# Minibinder variants against a pentraxin family member

The target is a pentraxin family member, with this sequence: FRLSFTLRTNYMYVRAKRTLREELFALSVCLWLKPGSAGLGLGTPFSYSVPGQANELVLIEWGNNPMELLVNDKAATLPLALTDAKWHHVCVTWTTRDGVWEAYQDGVRRGTGENLAPWHPIKPSGIFILGQEQDTLGGRFDASQAFVGEISDLNLWGRVLGPTEVSQLAACEVRGTGDVLGWSEAALELHGGVAKLPLSACH

The starting design is an 81-residue minibinder: HDTEEEIRARIKKVYKQFVKDYVKELKRKGYEYLTIGYGKDPKDDNVWIIVVIYQLVDGRVEPVELWLSEKGRVLARRIRQ

This is the structural model for those sequences.
């Protein structure tokens, strides 16, 4: 299945019912997405907020800024080209060790960096939201930061995926299921008119 | 003609040298190095960008870009506003 966010609003979002139960010292977040229009900022396809840090783990492209990965409210610029209104596979990896991150588009690593929030494991007991940036735990959405478009196969692992694994996911050669958050296993709450449509991006 | 692998290896070398030199300069000025990375320009696959984000002593956060050709030559140096 895929999710469709049809309007730029402060009330269209999806909440995963599960939360993170222990700290993450490494992660990979991967998804298929199709932006609703070319040339506009992507908004926030994925956000995770915890008590005391609304921007614990965020993928966002807002305003005239490039796409960013936020960890503990610290930002890294991601060199992704997602503004063509087409389906893209996106994977982003991160580890506390030296704060190393990697960004993949369509199975190819487009960039890497370091020193992004080193020594800060991802804190448990937060709220996962698709389509909105959280200014407070579980809320305070802003339409200017909303994702508009379609999402499928969002998965979160507590480890760094290798380049071959990412390539296979992007080629639809495997259907990966995240050990922290799995697309087919997650109980998802749809809010504000988000549509659940048949067929994922890998069909 | 260079392969994608040769280009990536060249850019990685330029990046590593830039990190050593620029981070040392930031520390000498008393600036806090926040994060650094590199990748292809989203708008031009023939261009590579190194991005450094650092905090000045007055608390302002400043992103600086070093734009590179596929040969590793500096095309531009910009402060992102």
């Amino acid at each position: 299945f895929r999710l469709s966010f049809t309007l730029r609003t402060n009330y269209m979002y999806v909440r995963a019912k599960r939360t993170l139960r222990e700290e993450l010292f490494a992660l990979s977040v991967c998804l298929w997405l199709k932006p609703g229009s070319a040339g506009l900022g992507l908004g926030t396809p994925f956000s995770y907020s915890v008590p005391g840090q609304a921007n614990e783990l965020v993928l966002i492209e807002w305003g005239n800024n490039p796409m960013e990965l936020l960890v503990n409210d610290k930002a890294a610029t991601l060199p992704l080209a997602l503004t063509d209104a087409k389906w893209h596979h996106v994977c982003v990896t991160w580890t506390t060790r030296d704060g190393v991150w990697e960004a993949y588009q369509d199975g190819v690593r487009r960039g890497t960096g370091e020193n992004l929030a080193p020594w800060h494991p991802i804190k448990p007991s937060g709220i996962f939201i698709l389509g909105q940036e959280q200014d407070t735990l579980g809320g305070r959405f802003d339409a200017s930061q909303a994702f508009v478009g379609e999402i499928s196969d969002l998965n979160l692992w507590g480890r760094v995926l290798g380049p071959t694994e990412v390539s296979q996911l992007a080629a639809c050669e495997v259907r990966g299921t995240g050990d922290v958050l799995g697309w087919s296993e997650a109980a998802l709450e749809l809010h504000g008119g988000v549509a659940k449509l048949p067929l994922s991006a890998c069909h | 003609h260079d392969t994608e692998e040769e280009i990536r290896a060249r850019i990685k070398k330029v990046y590593k040298q830039f990190v050593k030199d620029y981070v040392k300069e930031l520390k000498r000025k008393g600036y806090e190095y926040l994060t650094i990375g590199y990748g292809k320009d989203p708008k031009d696959d023939n261009v590579w960008i190194i991005v450094v984000i650092y905090q000045l002593v007055d608390g302002r956060v400043e992103p600086v870009e070093l734009w590179l050709s596929e040969k590793g030559r500096v095309l531009a140096r910009r402060i992102r506003q």

All structures, and all verdicts on whether a change strengthens, weakens or maintains binding, are computed rather than measured.

## The binder's first and second strands

Trial 1 makes the change K40→Y in the binder's first strand. K40 pairs backbone to backbone with target R110 and also lies against that residue. The variant is a far poorer predicted binder than the starting design, which remains the parent. It cannot be placed on the target with any confidence, so there are no new contacts to interpret. Perhaps a rigid ring fits badly where the flexible lysine sat.

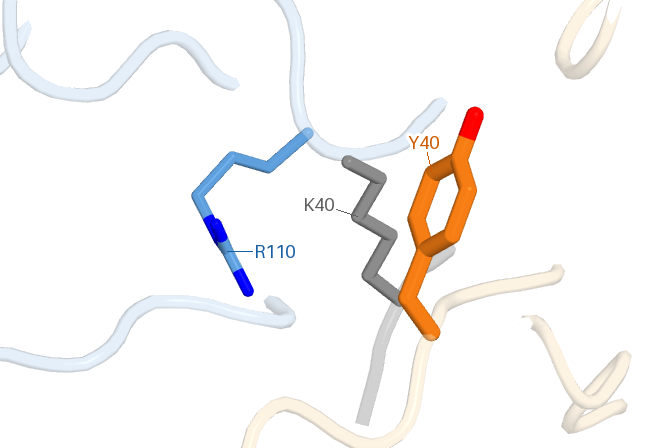
K40→Y laid onto the parent's pose beside target R110, with the old side chain gray, the new one orange and the target blue. Here and below, any dashes link polar atoms that lie close in one sampled model; the text goes by what most predictions agree on, which may be fewer bonds.

Trial 2 tries Y33→Q at the other end of that strand, where the tyrosine rests on target N115 and makes a backbone hydrogen bond to it. Predicted binding is essentially unchanged, and the parent stays. Glutamine keeps the bond but gives up the packing, while binder T35 moves its hydrogen bond from the backbone of target E114 to that of A75 and meets L116. The ring appears dispensable.

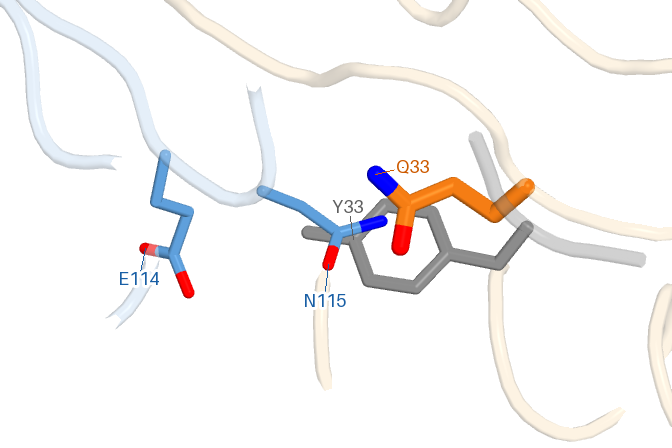
Y33→Q, shown with target E114 and N115.

In trial 3 the change is I53→H, on the second strand, where isoleucine only grazes target A75 and T77. This is predicted to improve binding, and the variant becomes the parent. Histidine sits against A75 and hydrogen-bonds to T77, and binder T35 gains contact with target L116. The ring probably spans a gap that isoleucine leaves open.

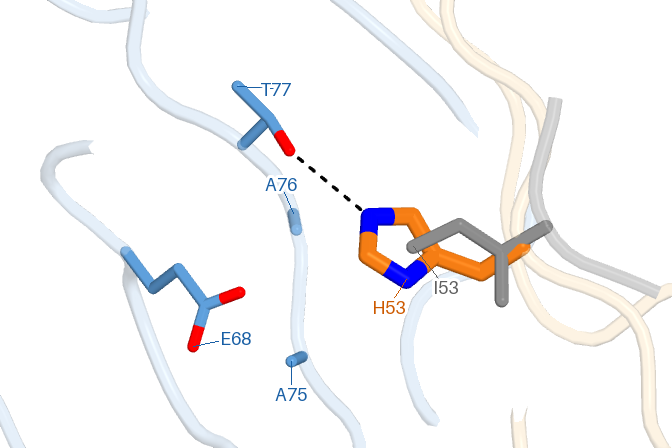
I53→H opposite target E68, A75, A76 and T77.

Trial 4 returns to the first strand with Y38→R. The tyrosine lies over target T112, and their backbones are hydrogen-bonded. The change is expected to hurt and is dropped. Arginine preserves both interactions, but binder Y15 loses its hydrogen bond to target E114. That loss may contribute, as may placing a positive charge near target R109.

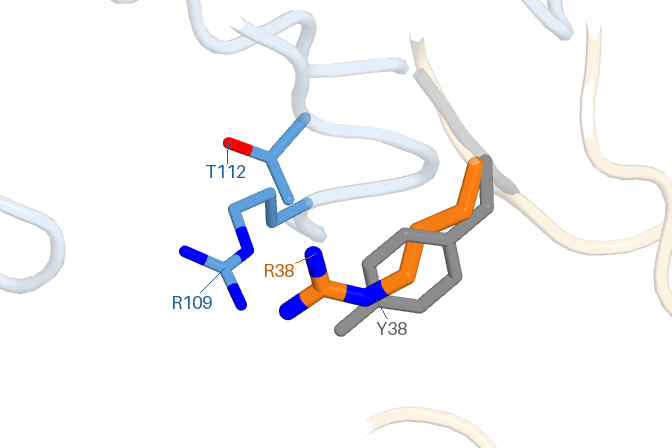
Y38→R with target R109 and T112.

Trial 5, H53→V, replaces the histidine that contacts target A75 and bonds to T77. The modelled interface deteriorates sharply, so H53 stays. Valine scarcely reaches A75 and has no side-chain group that can form a hydrogen bond. Like isoleucine, it branches close to the backbone, a shape that seems unable to cover this patch.

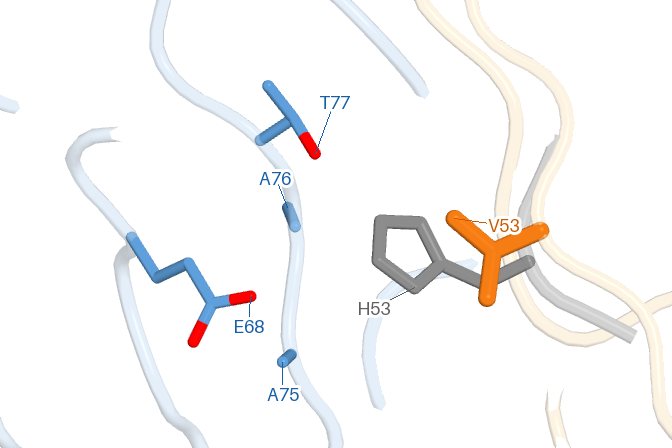
H53→V across from target E68, A75, A76 and T77.

## Around target R110 and T112

Trial 6 puts D45→W into a binder loop, where the aspartate forms a salt bridge with target R110. The variant is far inferior by the score and is set aside. Tryptophan does lean against R110, but it offers no countercharge. Losing the acid, adding a bulky hydrophobic group to the loop, or both could account for the cost.

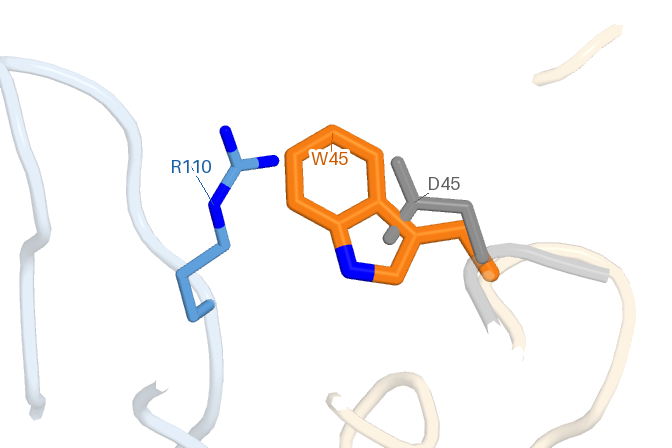
D45→W beside target R110.

Trial 7 tests Y38→Q, exchanging the ring that covers target T112 at a position where the two backbones pair. It is predicted to impair binding severely, and the tyrosine is retained. The backbone pairing survives, but the packing on T112 goes. Arginine keeps that packing and costs less, which suggests that covering T112 matters and that tyrosine suits the site best of the three.

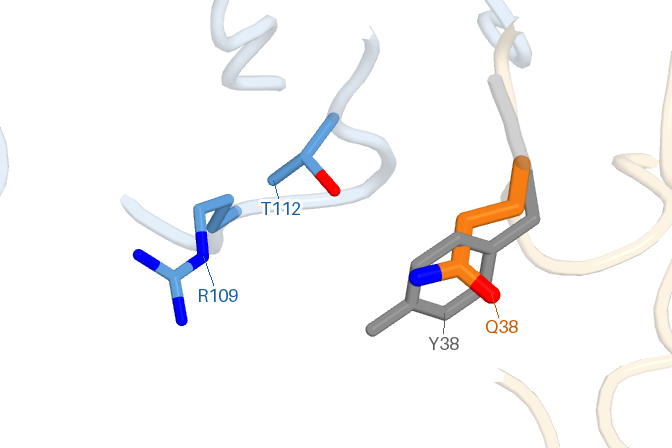
Y38→Q near target R109 and T112.

## The surface around target A75

Trial 8 removes a methyl group with T35→S. In the parent, this first-strand threonine touches target A76 and L116 and hydrogen-bonds to the backbone of E114. The modelled interface improves greatly, and S35 joins H53 in the new parent. Serine stays against L116 but bonds to the backbone of target A75 instead, while binder K40 loses its backbone pairing with target R110. Plausibly the space is tight, and without the methyl the hydroxyl can settle into a better position.

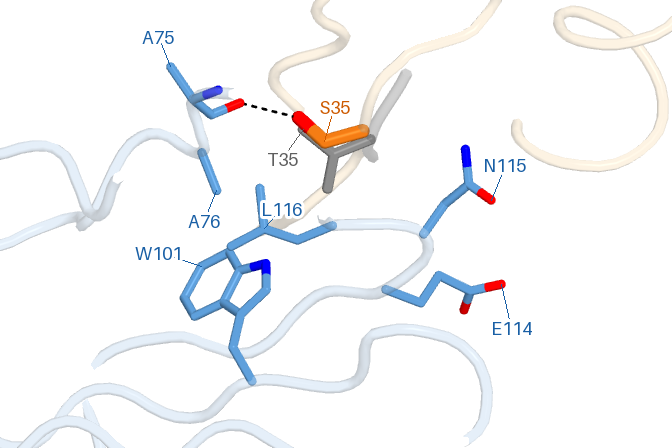
T35→S among target A75, A76, W101, E114, N115 and L116.

Trial 9 is H53→Q. In the current parent, the histidine lies against target A75 and A76. The result is a much poorer predicted binder, and it is not kept. Glutamine merely brushes target E68, A75 and T77, and binder L34 comes away from target K74, although binder K40 pairs with target R110 again. Hydrogen-bonding ability alone does not seem enough at position 53.

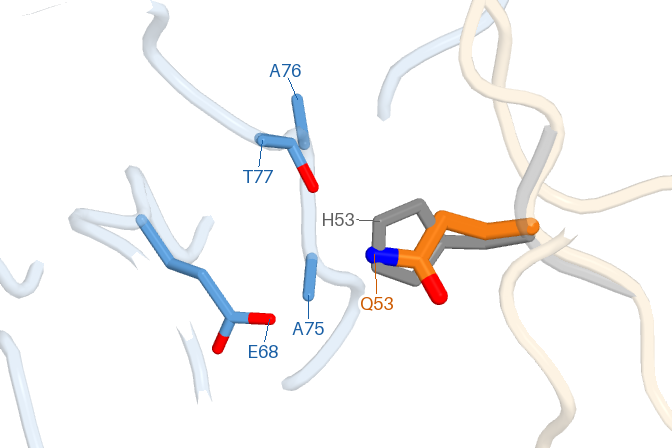
H53→Q with target E68, A75, A76 and T77.

With H53→F, trial 10 again replaces the histidine resting on target A75 and A76. The score is about level, so the parent keeps histidine. Phenylalanine covers the same alanines, and the backbone pairing of binder K40 with target R110 returns. Taken with isoleucine, valine and glutamine, this suggests that the important feature is a flat ring laid over the small alanine side chains, whether or not that ring is polar.

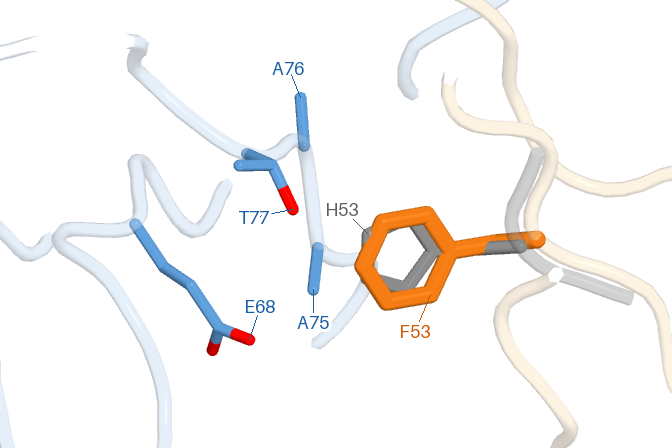
H53→F facing target E68, A75, A76 and T77.

## Position 39 and the binder's loops

Trial 11 introduces G39→D in the first strand, where glycine makes only glancing contact with target P79, R110 and G111. The change is expected to hurt badly and is discarded. No reliable placement of the binder emerges, so any explanation is tentative. Glycine may let the strand pass close to the target at a point with little room for a side chain, particularly a charged one.

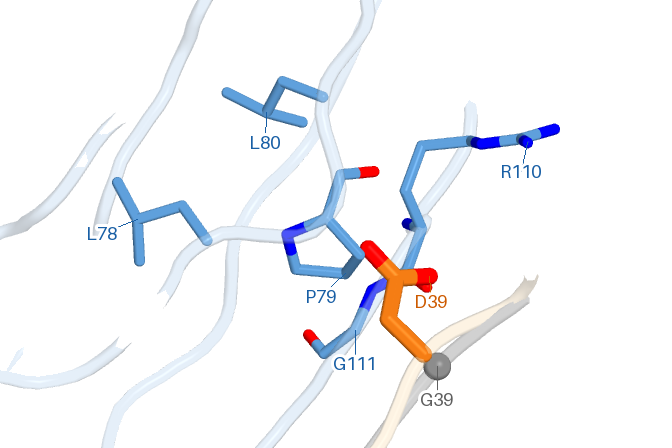
G39→D laid onto the parent's pose, with target L78, P79, L80, R110 and G111.

Trial 12, D45→E, lengthens the loop acid that is salt-bridged to target R110. It makes little difference to predicted binding, and D45 remains. Glutamate has no persistent contact with the target, so that particular salt bridge appears optional. The penalty for tryptophan is then more likely to reflect its bulk, or the loss of negative charge in the general vicinity of R110.

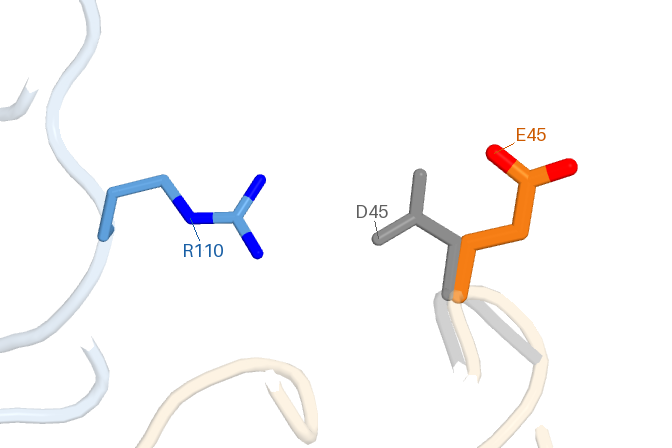
D45→E, drawn with target R110.

Trial 13 moves to the binder's C-terminal loop with R80→V. The arginine lies on target P66, forms a salt bridge with E68 and hydrogen-bonds to T77. By the score the variant is inferior, and the parent stands. Valine holds no lasting contact with the target, presumably because it lacks both the reach and the charged tip of arginine.

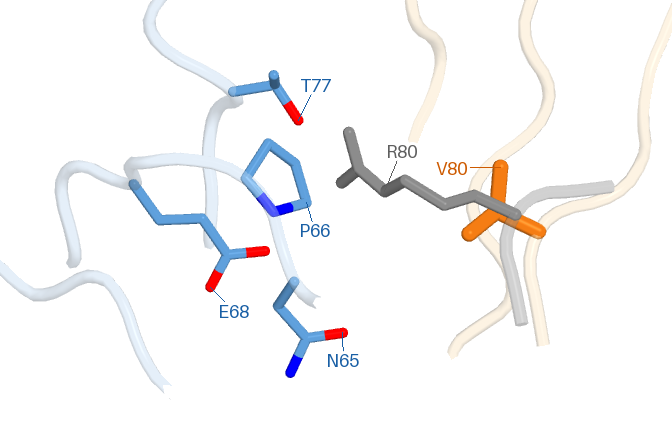
R80→V with target N65, P66, E68 and T77.

In trial 14, G39→Y puts a ring on the glycine that skims target P79, R110 and G111. The modelled interface deteriorates markedly, and glycine is kept. Tyrosine finds contacts of its own on target T77 and P79, but binder P42 leaves target L80 and A81, and binder D45 loses its bridge to target R110. The added bulk seems to lever the neighbouring loop away. A shortage of space would also fit the aspartate result.

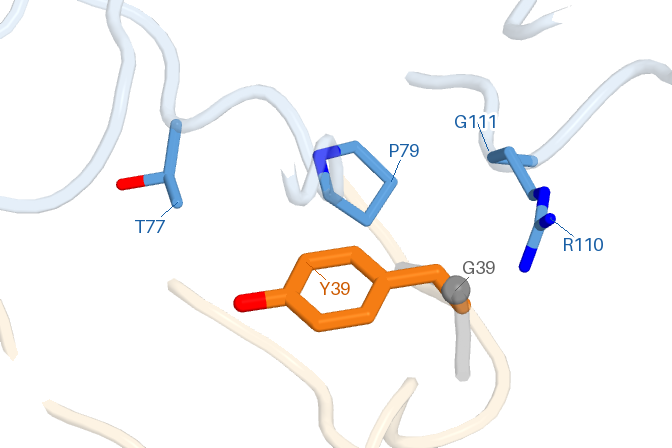
G39→Y alongside target T77, P79, R110 and G111.

## Around target E114, and the binder's tail

Trial 15 makes the change Y15→N in the binder's first helix, from which the tyrosine hydrogen-bonds to target E114. This is predicted to impair binding substantially and is not carried forward. Asparagine makes no stable contact, and binder Y33 loses its backbone bond to target N115. Binder K40 regains its pairing with target R110, but binder R8 now sits near the similarly charged target R109. The helix probably needs a long side chain to reach E114.

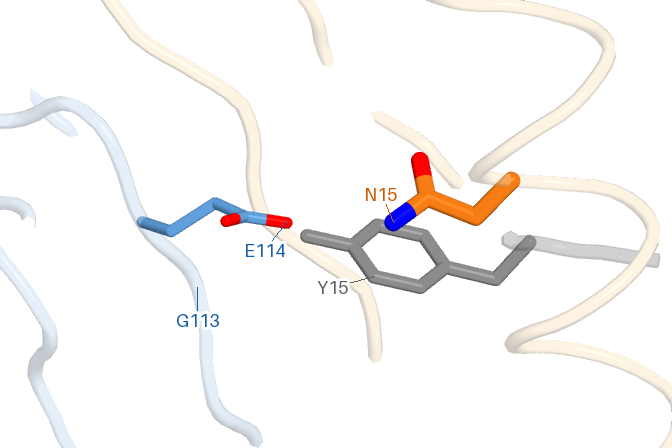
Y15→N, shown with target G113 and E114.

Trial 16 tries S35→L, replacing the serine that bonds to the backbone of target A75 and touches L116. Leucine gives a far poorer predicted binder, so serine stays. It still meets L116 but cannot make the hydrogen bond. Binder Y33 also parts from target N115, and binder Y15 loses its bond to target E114, while binder R8 and K40 gain bonds to the backbones of target R109 and R110, respectively. A larger residue likely wedges this end of the strand outward, consistent with serine outranking threonine too.

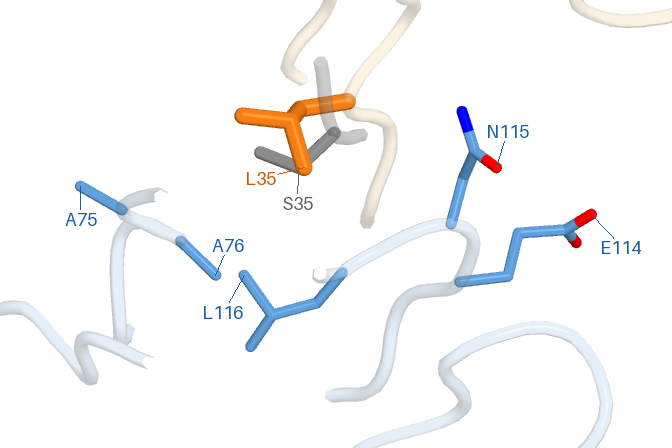
S35→L amid target A75, A76, E114, N115 and L116.

Trial 17 is R80→F, at the arginine that engages target P66, E68 and T77. The change is expected to hurt a great deal and is left behind. Phenylalanine finds no regular partner on the target, though the backbones of binder K40 and target R110 pair again. As with valine, a hydrophobic group seems a poor substitute on this largely polar patch. The contacts do not explain why it costs more than valine.

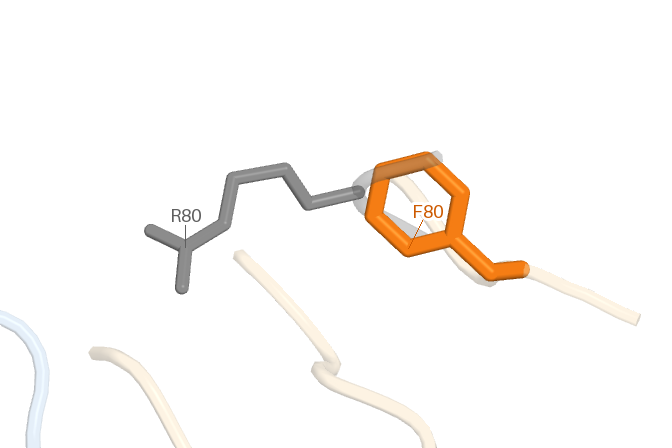
R80→F, with the parent binder laid onto the variant's pose.

Trial 18 makes the change I36→S in the first strand, where isoleucine pairs with the backbone of target E114 and presses against that residue. The variant is a better predicted binder and becomes the parent. Serine keeps the backbone pairing and gives up the packing, while binder Y15 now rests against E114 and binder K40 pairs with target R110. A smaller, polar neighbour may suit the glutamate and leave room for Y15. The gain comes even though binder Y33 loses its bond to target N115, binder R80 loses its links to target E68 and T77, and binder R8 approaches target R109.

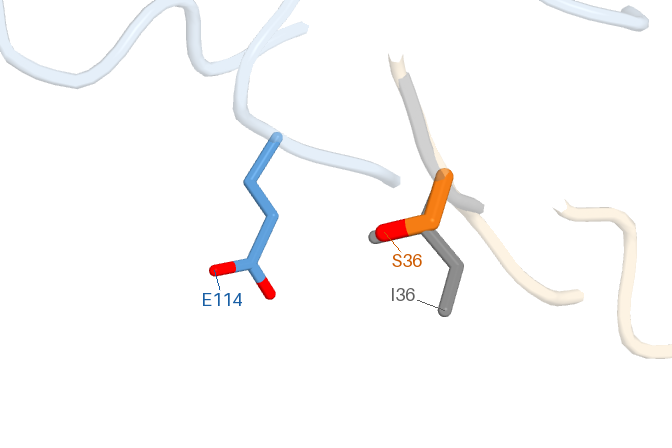
I36→S next to target E114.

## What this target wants from a binder

The best design overall carries T35→S/I36→S/I53→H and is far superior to the start by the score: HDTEEEIRARIKKVYKQFVKDYVKELKRKGYEYLSSGYGKDPKDDNVWIIVVHYQLVDGRVEPVELWLSEKGRVLARRIRQ

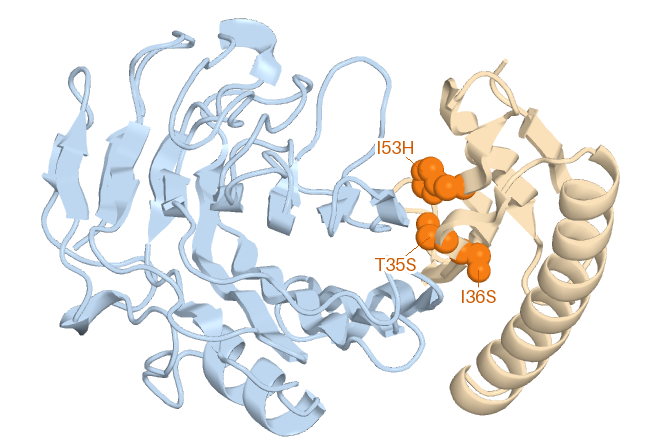
The whole final complex, with the target pale blue, the binder pale orange and the side chains that differ from the start as orange spheres.

The predictions favor a binder that lays a strand alongside the target's own. In the confidently modelled final interface, binder S36, Y38 and K40 pair with the backbones of target E114, T112 and R110. Along that strand, the preferred residues are small, polar serines at 35 and 36, tyrosine at 38, glycine at 39 and lysine rather than tyrosine at 40. Position 33 accepts glutamine as readily as tyrosine.

On the second strand, the predictions favor a flat ring at 53, either histidine or phenylalanine, over target A75 and A76. From the helix, binder Y15 reaches target E114, which also forms a salt bridge with binder K16, a position not varied here. In the loops, either acid serves at 45, and arginine is preferred at 80, although its partners shift and it finally bonds to target N65.

The changes to avoid, by these predictions, are bulk at binder positions 35 and 45, a side chain at 39, loss of the ring at 15, 38 or 53, and a hydrophobic residue at 80. A new contact is worth little if making it displaces the neighbouring strand or loop.